The starting design is a 76-residue helical minibinder that sits across helices and loops of a DUF1273 domain-containing protein from Eubacteriales.

Target sequence: MKITCCFTGHRSISPNVKKKIEKRFENEIIHLVDQGVTTFLCGGALGFDTLAAHCVLRLKQHYPQVQLWLVLPCRNQAEGWAESDRVVYDQIKRQADRVIYTSDTYWPGCMHKRNRFLADHSYWCICYLNQPGGGTRYTVETCLQKGVRVINLADETPSRGDQ

Starting binder: MTQEEYDLLQDLARLELILKRRGIKNPSPAMREALRLAVRIMRTDSEEEGKRLKKRIKEIAEENGIDVKDIFSIVD

Co-folded model of the target and the binder:
Amino acid sequence: MKITCCFTGHRSISPNVKKKIEKRFENEIIHLVDQGVTTFLCGGALGFDTLAAHCVLRLKQHYPQVQLWLVLPCRNQAEGWAESDRVVYDQIKRQADRVIYTSDTYWPGCMHKRNRFLADHSYWCICYLNQPGGGTRYTVETCLQKGVRVINLADETPSRGDQ
Amino acid sequence: MTQEEYDLLQDLARLELILKRRGIKNPSPAMREALRLAVRIMRTDSEEEGKRLKKRIKEIAEENGIDVKDIFSIVD
Repeated sequence: MKITCCFTGHRSISPNVKKKIEKRFENEIIHLVDQGVTTFLCGGALGFDTLAAHCVLRLKQHYPQVQLWLVLPCRNQAEGWAESDRVVYDQIKRQADRVIYTSDTYWPGCMHKRNRFLADHSYWCICYLNQPGGGTRYTVETCLQKGVRVINLADETPSRGDQ
Repeated sequence: MTQEEYDLLQDLARLELILKRRGIKNPSPAMREALRLAVRIMRTDSEEEGKRLKKRIKEIAEENGIDVKDIFSIVD
């Protein structure tokens, strides 16, 4: 049976947060890979998604079974982004194993449609959620309703084995 | 229960959750309707429906002096 993990998190993540969570993020991905996860679904957005994509691409160098699939809300997601962000986006797209578009062009619900696709096709979700609302919370709540197993990097790592 | 009735109940439940999280008490009827439509946009898979509802939200907002950006910011 194929095992999948999606990502969801905020579009703006400070450098301090990136430093704080990046090692744990890699360790959680490795833990899932050791459990048989092969396919990582990433939304391709700025912030957390970009960090997640980079983590997966680094790990692919050591885990040849690992695949990065981009699930993009529309073909013109990066329209209007700064040039440096578009360059990074294009580099990630070129290295992805698959690119899926859930809508052709932007419309006001396309991000939520993409987020439902992530939840519908994933067994695991690694997220960074520390705000009461927004698209990340919507996606995490959708995952929880569907029985997707959620790991939130904004939480302290629980000591489940000691408890 | 029809699918449309089920979707409406789910949209209304989501709207009440959003209002509670944002601390919005007793929105005007126009504001409530605009927010309900925005929740429907968040939950529909239909691009055609989403575009049609955005047009309707803009109309309600203009008629009532509401900023469309506020509507989408509240439900986001």

All structures here are predicted, and each outcome is computed from the modelled interface, not measured. Mutations are always in the binder, while Arg11 and all residues numbered above 100 belong to the target.

From helix 1, Arg14 and Arg21 form salt bridges with Glu141, though Arg21 also lies near the like-charged Arg137. Helix 2 sets Ile41 against Pro108, and Met42 against His112 and Tyr138. In the following loop, Thr44 and Asp45 hold Arg116. Helix 3 covers Trp107 and Pro108, and the terminal Asp76 makes a backbone hydrogen bond with Gly134. This design is the first template, meaning the best design so far, from which each mutant is made.

## Mutant 1

What does R43W/D45E/K51I do to the stretch from helix 2 to helix 3?

It ranks worse, and the template stays. Arg43 only grazes the target in the template, but Asp45 pairs with Arg116 and Lys51 rests on Trp107. The mutant cannot be placed reliably, so its contacts offer no explanation.

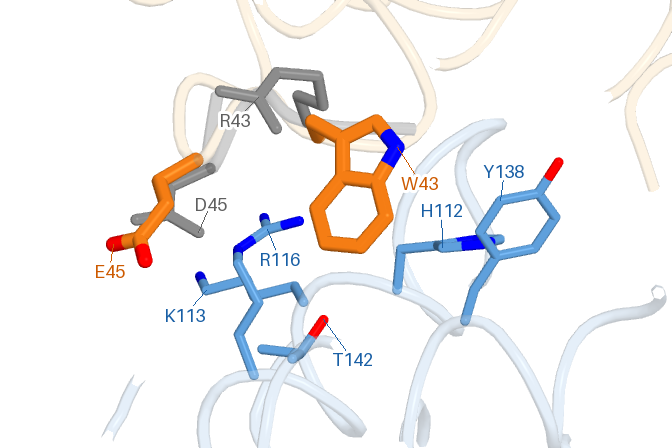
D45E and R43W near target Lys113, Arg116 and Tyr138, with old side chains gray, new ones orange and target residues blue. Dashes in these pictures mark polar contacts in a single prediction; only those that persist from model to model count as bonds in the text.

## Mutant 2

How does R14N/I74V/V75M, in helices 1 and 4, compare?

It ranks better and becomes the template. Asn14 gives up arginine's salt bridge and its packing on Tyr138. At two previously idle positions, Val74 brushes Gly134 and Gly135, and Met75 reaches His112.

The binder shifts, bringing Arg43 onto Tyr138, parting Glu47 from Thr105 and taking Arg21 away from both Glu141 and Arg137. New packing and less repulsion may outweigh the lost bonds, though no single mutation can be credited.

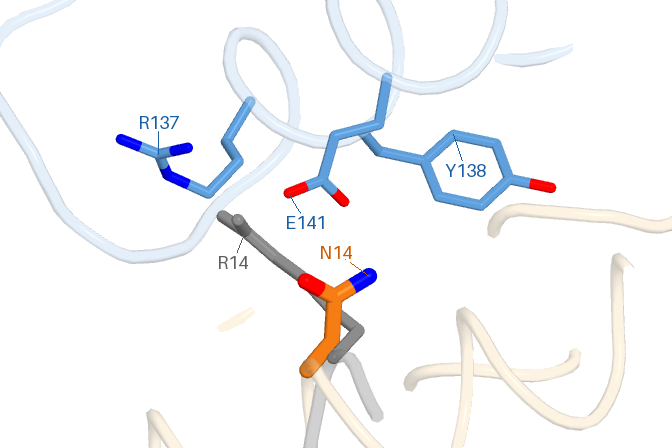
R14N beside target Arg137, Tyr138 and Glu141, with the old binder laid onto the new pose.

## Mutant 3

What follows from I18A alone, in helix 1?

The result is a predicted gain, and it is carried forward. Ile18 has no steady partner, whereas Ala18 lightly meets Pro132 and Gly133. Met75 loses its packing on His112, but Val74 and Met75 gain backbone hydrogen bonds with Gly134 and Gly135. The smaller side chain probably lets the binder settle against this glycine-rich loop, whose backbone is easy to approach.

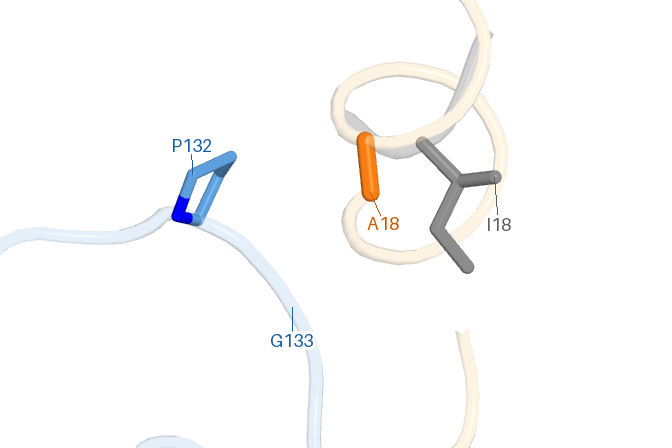
I18A beside target Pro132 and Gly133, with the old binder laid onto the new pose.

## Mutant 4

Where does K54I/V74L, in helices 3 and 4, rank?

It ranks far worse. Ile54 keeps lysine's contact with Pro108 and adds Trp107, but Leu74 loses the backbone bond to Gly134. Met75 also leaves Gly135 for Pro108. The extra hydrophobic contact apparently cannot replace the backbone pairing.

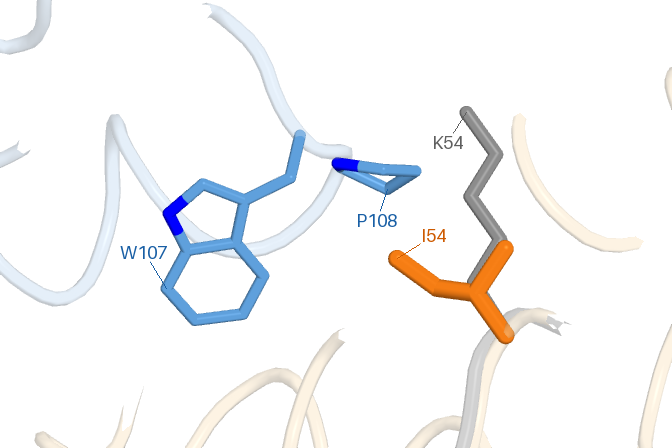
K54I beside target Trp107 and Pro108, with the old binder laid onto the new pose.

## Mutant 5

How does helix 2 respond to I41L/M42Y?

The predicted loss is large. In the template, Ile41 lies on Pro108 and Met42 on His112 and Tyr138, while the mutant has no dependable pose. Altered branching or a rigid ring might spoil the fit, but the two effects cannot be separated.

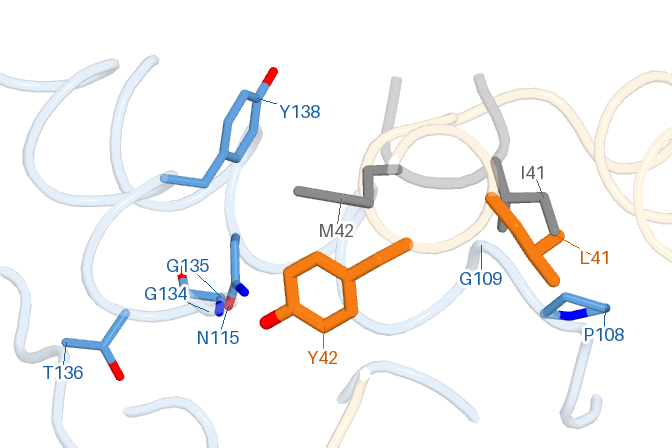
I41L/M42Y among target residues including Pro108, Gly109, Gly135 and Tyr138.

## Mutant 6

What happens when D7N/R21Y removes two charges from helix 1?

The mutant ranks better and takes over as template. Asn7 keeps aspartate's hydrogen bond to Gln145, and Tyr21 rests on Pro132 as arginine did. Met42 gains a backbone hydrogen bond to Tyr138. Aromatic rings stack well on proline, which may help, though either mutation could be responsible.

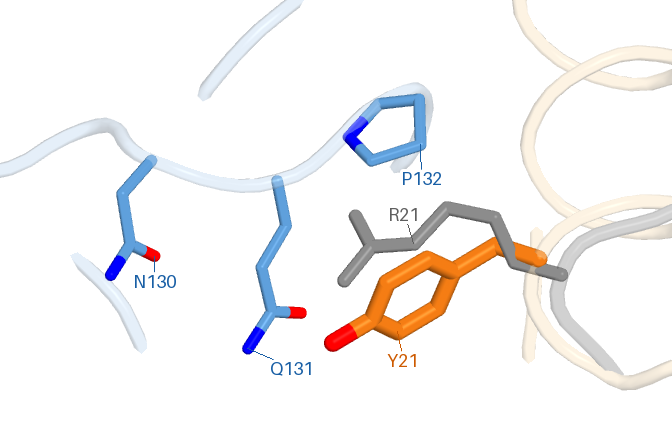
R21Y beside target Asn130, Gln131 and Pro132.

## Mutant 7

How does N7Y/A18I/R43N fare across helices 1 and 2?

It ranks far worse. Tyr7 loses the bond to Gln145, and Ile18 grazes Tyr138 instead of the Pro132 loop. Asn43 replaces arginine's packing on Tyr138 with a hydrogen bond. Asn14 switches from Glu141 to Tyr138, while Met42 loses its backbone bond to that tyrosine. Helix 1 seems to be displaced from its polar partners.

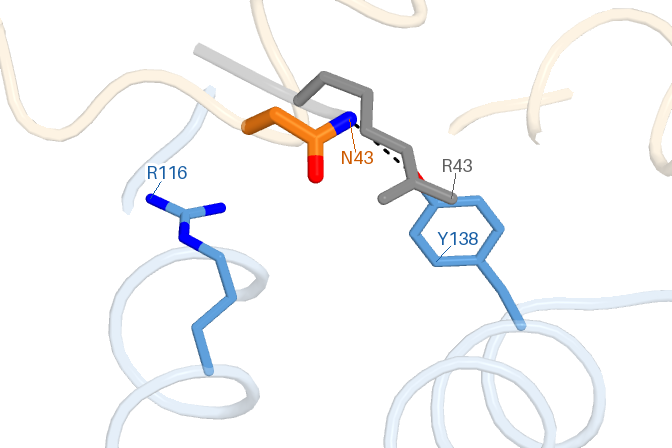
R43N beside target Arg116 and Tyr138.

## Mutant 8

What comes of I41V/M42F/E47S, in helices 2 and 3?

A large predicted loss follows. The original residues cover Pro108, His112, Tyr138 and Trp107, and no trustworthy placement emerges for their replacements. Shortening two side chains while enlarging a third may disturb too much of that surface.

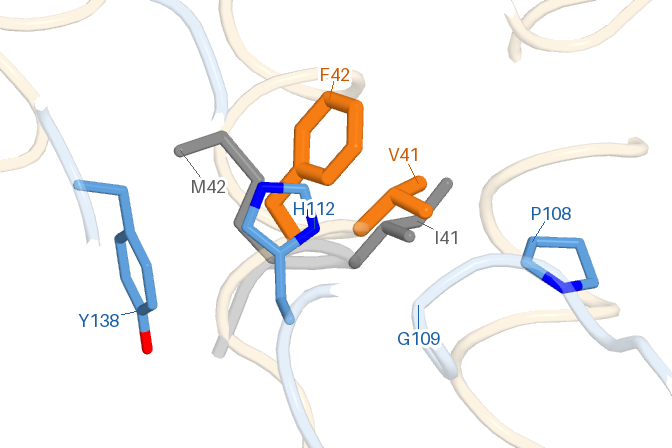
I41V and M42F near target Pro108, His112 and Tyr138, with the mutant laid onto the template's pose.

## Mutant 9

Which way does D11A/M42F/D76Y, spanning helix 1, helix 2 and the tail, move the ranking?

It ranks worse. Ala11 removes a negative charge near Glu141, and Phe42 still packs against His112 and Tyr138, so a ring can fit there. Tyr76, however, trades the salt bridge with target Arg11 and the backbone bond with Gly135 for contact with Pro108. Met75 also loses Gly135, and Asn14 loses Glu141. The relocated tail is a plausible cause, though not an isolated one.

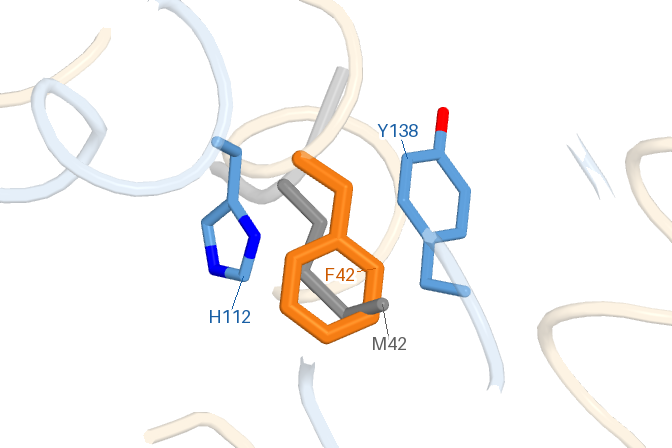
M42F beside target His112 and Tyr138.

## Mutant 10

What does R43M do by itself at the end of helix 2?

It brings a large predicted loss. Met43 lies on Tyr138 just as arginine does, yet helix 1 loses the bonds from Asn7 to Gln145 and from Asn14 to Glu141. Arginine may help set the binder's overall orientation, since the local packing does not explain the drop.

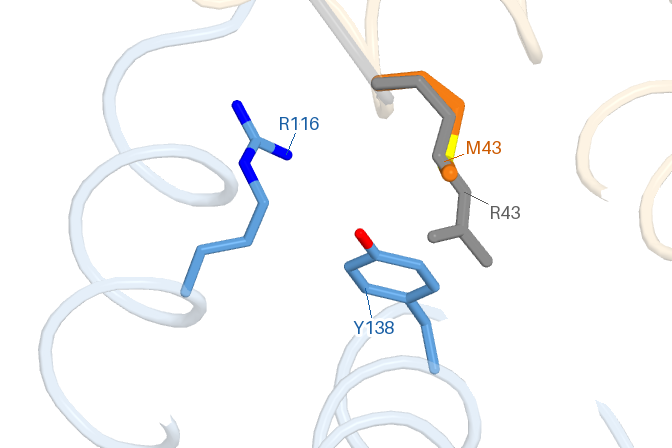
R43M beside target Arg116 and Tyr138.

## Mutant 11

How does N7E/T44V, in helix 1 and the loop after helix 2, turn out?

This pair ranks far worse. Val44 preserves threonine's packing on Trp107 and its backbone bond to Arg116. Glu7 loses Gln145, however, while Asn14 loses its bond to Glu141 and Leu17 leaves Pro132. Both aspartate and asparagine bond from position 7, so glutamate's length is a likelier problem than its charge, although T44V may contribute.

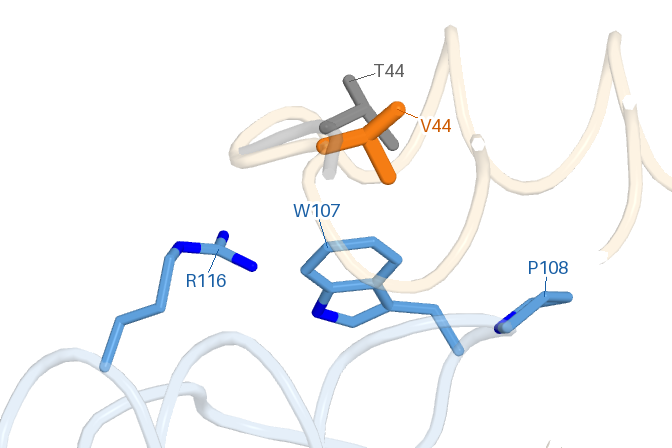
T44V beside target Trp107, Pro108 and Arg116.

## Mutant 12

What if N14V/D45W makes helix 1 and the same loop more hydrophobic?

The outcome is a large predicted loss. In the template, Asn14 rests on Arg137 and bonds to Glu141, and Asp45 pairs with Arg116. The mutant's pose is uncertain, but neither new side chain could reproduce those polar bonds, which may account for the result.

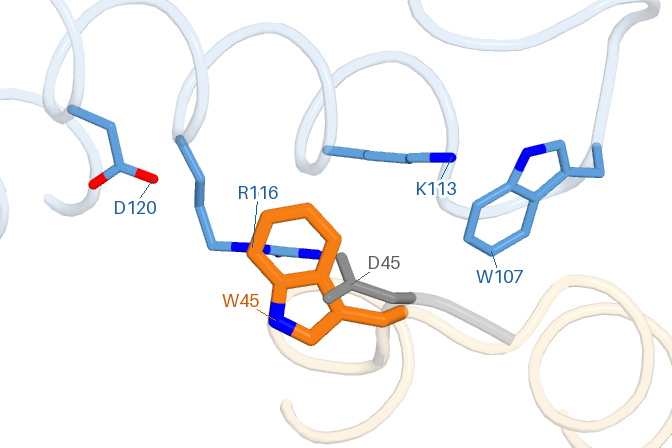
D45W near target Trp107, Lys113, Arg116 and Asp120.

## Mutant 13

How do the two aromatic rings of E47Y/K54F suit helix 3?

The mutant ranks far worse. Glu47 and Lys54 lie against Trp107 and Pro108 in the template, and the new rings yield no reliable pose. Flexible chains with charged tips may suit this patch better, but that remains a guess.

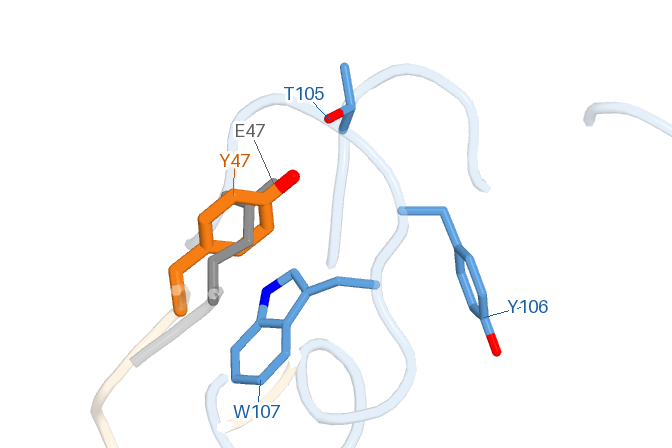
E47Y beside target Thr105, Tyr106 and Trp107.

## Mutant 14

What is the effect of E47F/G50N, also in helix 3?

The predicted loss is again large. The template's Glu47 leans on Trp107, with Gly50 just reaching Trp107 and Pro108. A side chain at 50 could crowd that loop, as could a ring at 47, but the mutant's placement is too doubtful to tell.

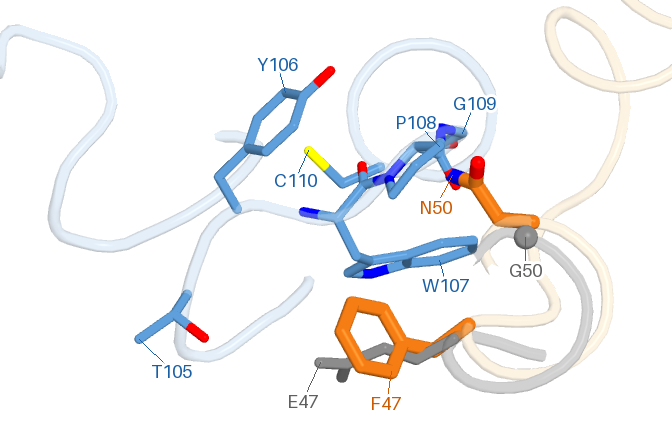
E47F/G50N near target Tyr106, Trp107 and Pro108, with the mutant laid onto the template's pose.

## Mutant 15

Where does the single helix 2 mutation R43V land?

It ranks far worse. Val43 keeps the packing on Tyr138 and adds a backbone bond to Arg116, but Asn7 and Asn14 lose their hydrogen bonds, as with R43M. Two differently shaped nonpolar residues give the same pattern, suggesting that arginine's charged head matters indirectly.

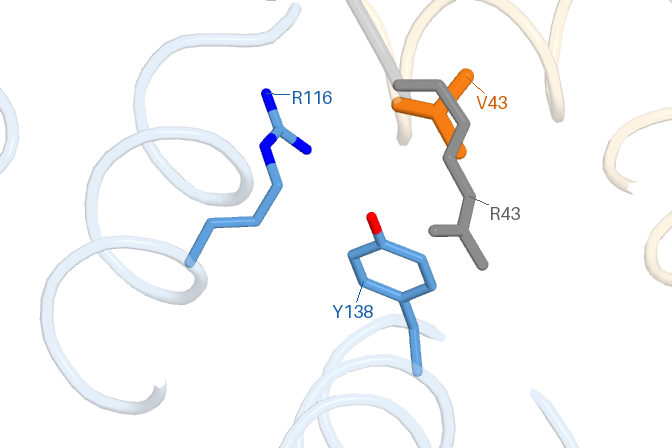
R43V beside target Arg116 and Tyr138.

## Mutant 16

What results when M42T/V74N puts polar residues into helices 2 and 4?

A large predicted loss results. The template's Met42 spans His112 and Tyr138, and Val74 pairs with Gly134 through its backbone. Threonine may be too short for the first job, and asparagine may unsettle helix 4, though there is no credible pose to confirm either idea.

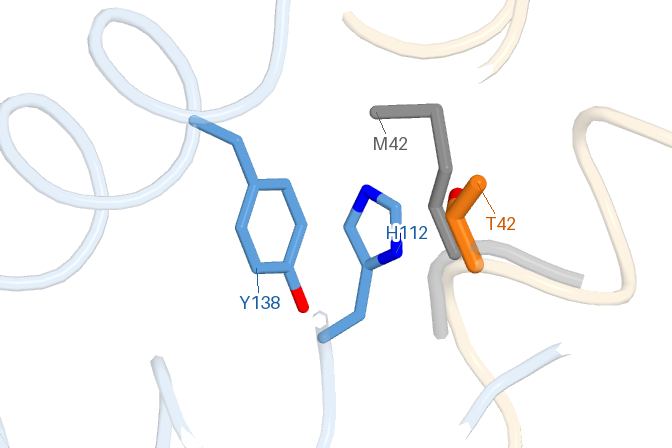
M42T beside target His112 and Tyr138.

## Mutant 17

How does Y6K/D11N, in helix 1, compare with the template?

It gives a predicted gain, and both mutations are kept. Position 6 has no steady target contact before or after. Asn11 sheds aspartate's charge near Glu141 and settles on Tyr138, which Arg43 leaves, while Asn7 adds packing against Gln145. Relief of repulsion is the likeliest reason, though Lys6 may also play a part.

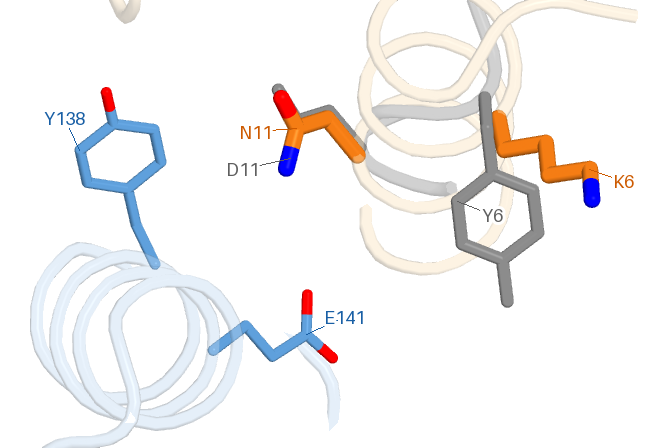
Y6K/D11N with target Tyr138 and Glu141.

## Mutant 18

What does I41Y do on its own in helix 2?

It ranks far worse. Tyr41 retains isoleucine's contact with Pro108, reaches Gly109 and His112, and hydrogen-bonds to the Gly109 backbone. Ala18 and Lys51 gain packing too, but Thr44 comes off Trp107. The contacts do not fully explain so large a loss, though the bulky ring may disturb how the neighboring loop sits.

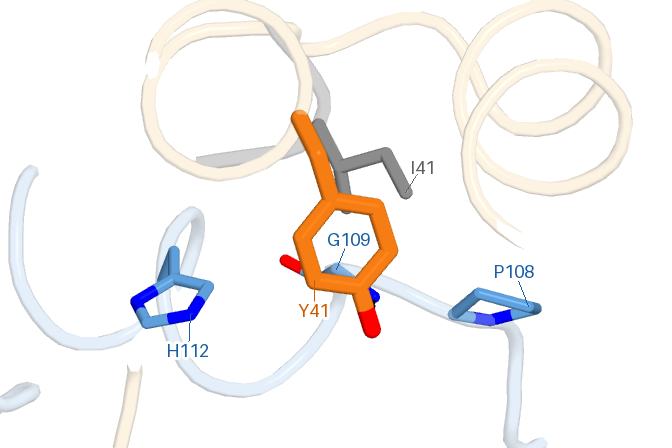
I41Y beside target Pro108, Gly109 and His112.

## What this target wants

Mutant 17 is the best design overall, ranking far better than the start, with a confidently predicted interface. It carries Y6K/D7N/D11N/R14N/I18A/R21Y/I74V/V75M.

Final binder: MTQEEKNLLQNLANLELALKYRGIKNPSPAMREALRLAVRIMRTDSEEEGKRLKKRIKEIAEENGIDVKDIFSVMD

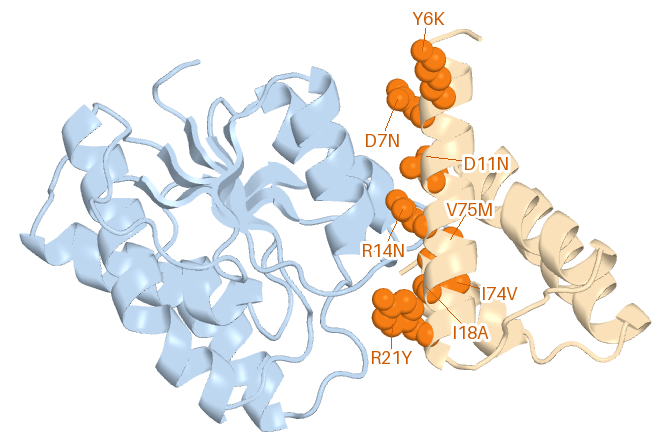
The whole final complex, with the target pale blue, the binder pale orange and side chains that differ from the start as orange spheres.

Along helix 1, the predictions favor short, neutral polar side chains: Asn7 for Gln145, Asn11 for Tyr138, and Asn14 for Arg137 and Glu141. Leu17 and Tyr21 cover Pro132, with a small alanine at 18. At the binder's other end, Val74 and Asp76 pair with the backbone of Gly134 and Gly135, Met75 makes a backbone bond to His112, and the acidic side chain of Asp76 meets target Arg11.

In the center, they favor the original residues: aliphatic Ile41 on Pro108, flexible Met42 on His112 and Tyr138, arginine at 43, and Thr44 and acidic Asp45 at Arg116. Glu47 and Lys54 lie along Trp107 and Pro108.

The clearest things to avoid, each tested alone, are isoleucine at 18, tyrosine at 41, and methionine or valine at 43. Combined mutations argue less firmly against long side chains at 7, negative charge at 11, and rings at 42, 45, 47, 54 or 76. Throughout, the predictions favor keeping the hydrogen bonds of helix 1 and the tail over adding hydrophobic contact at their expense.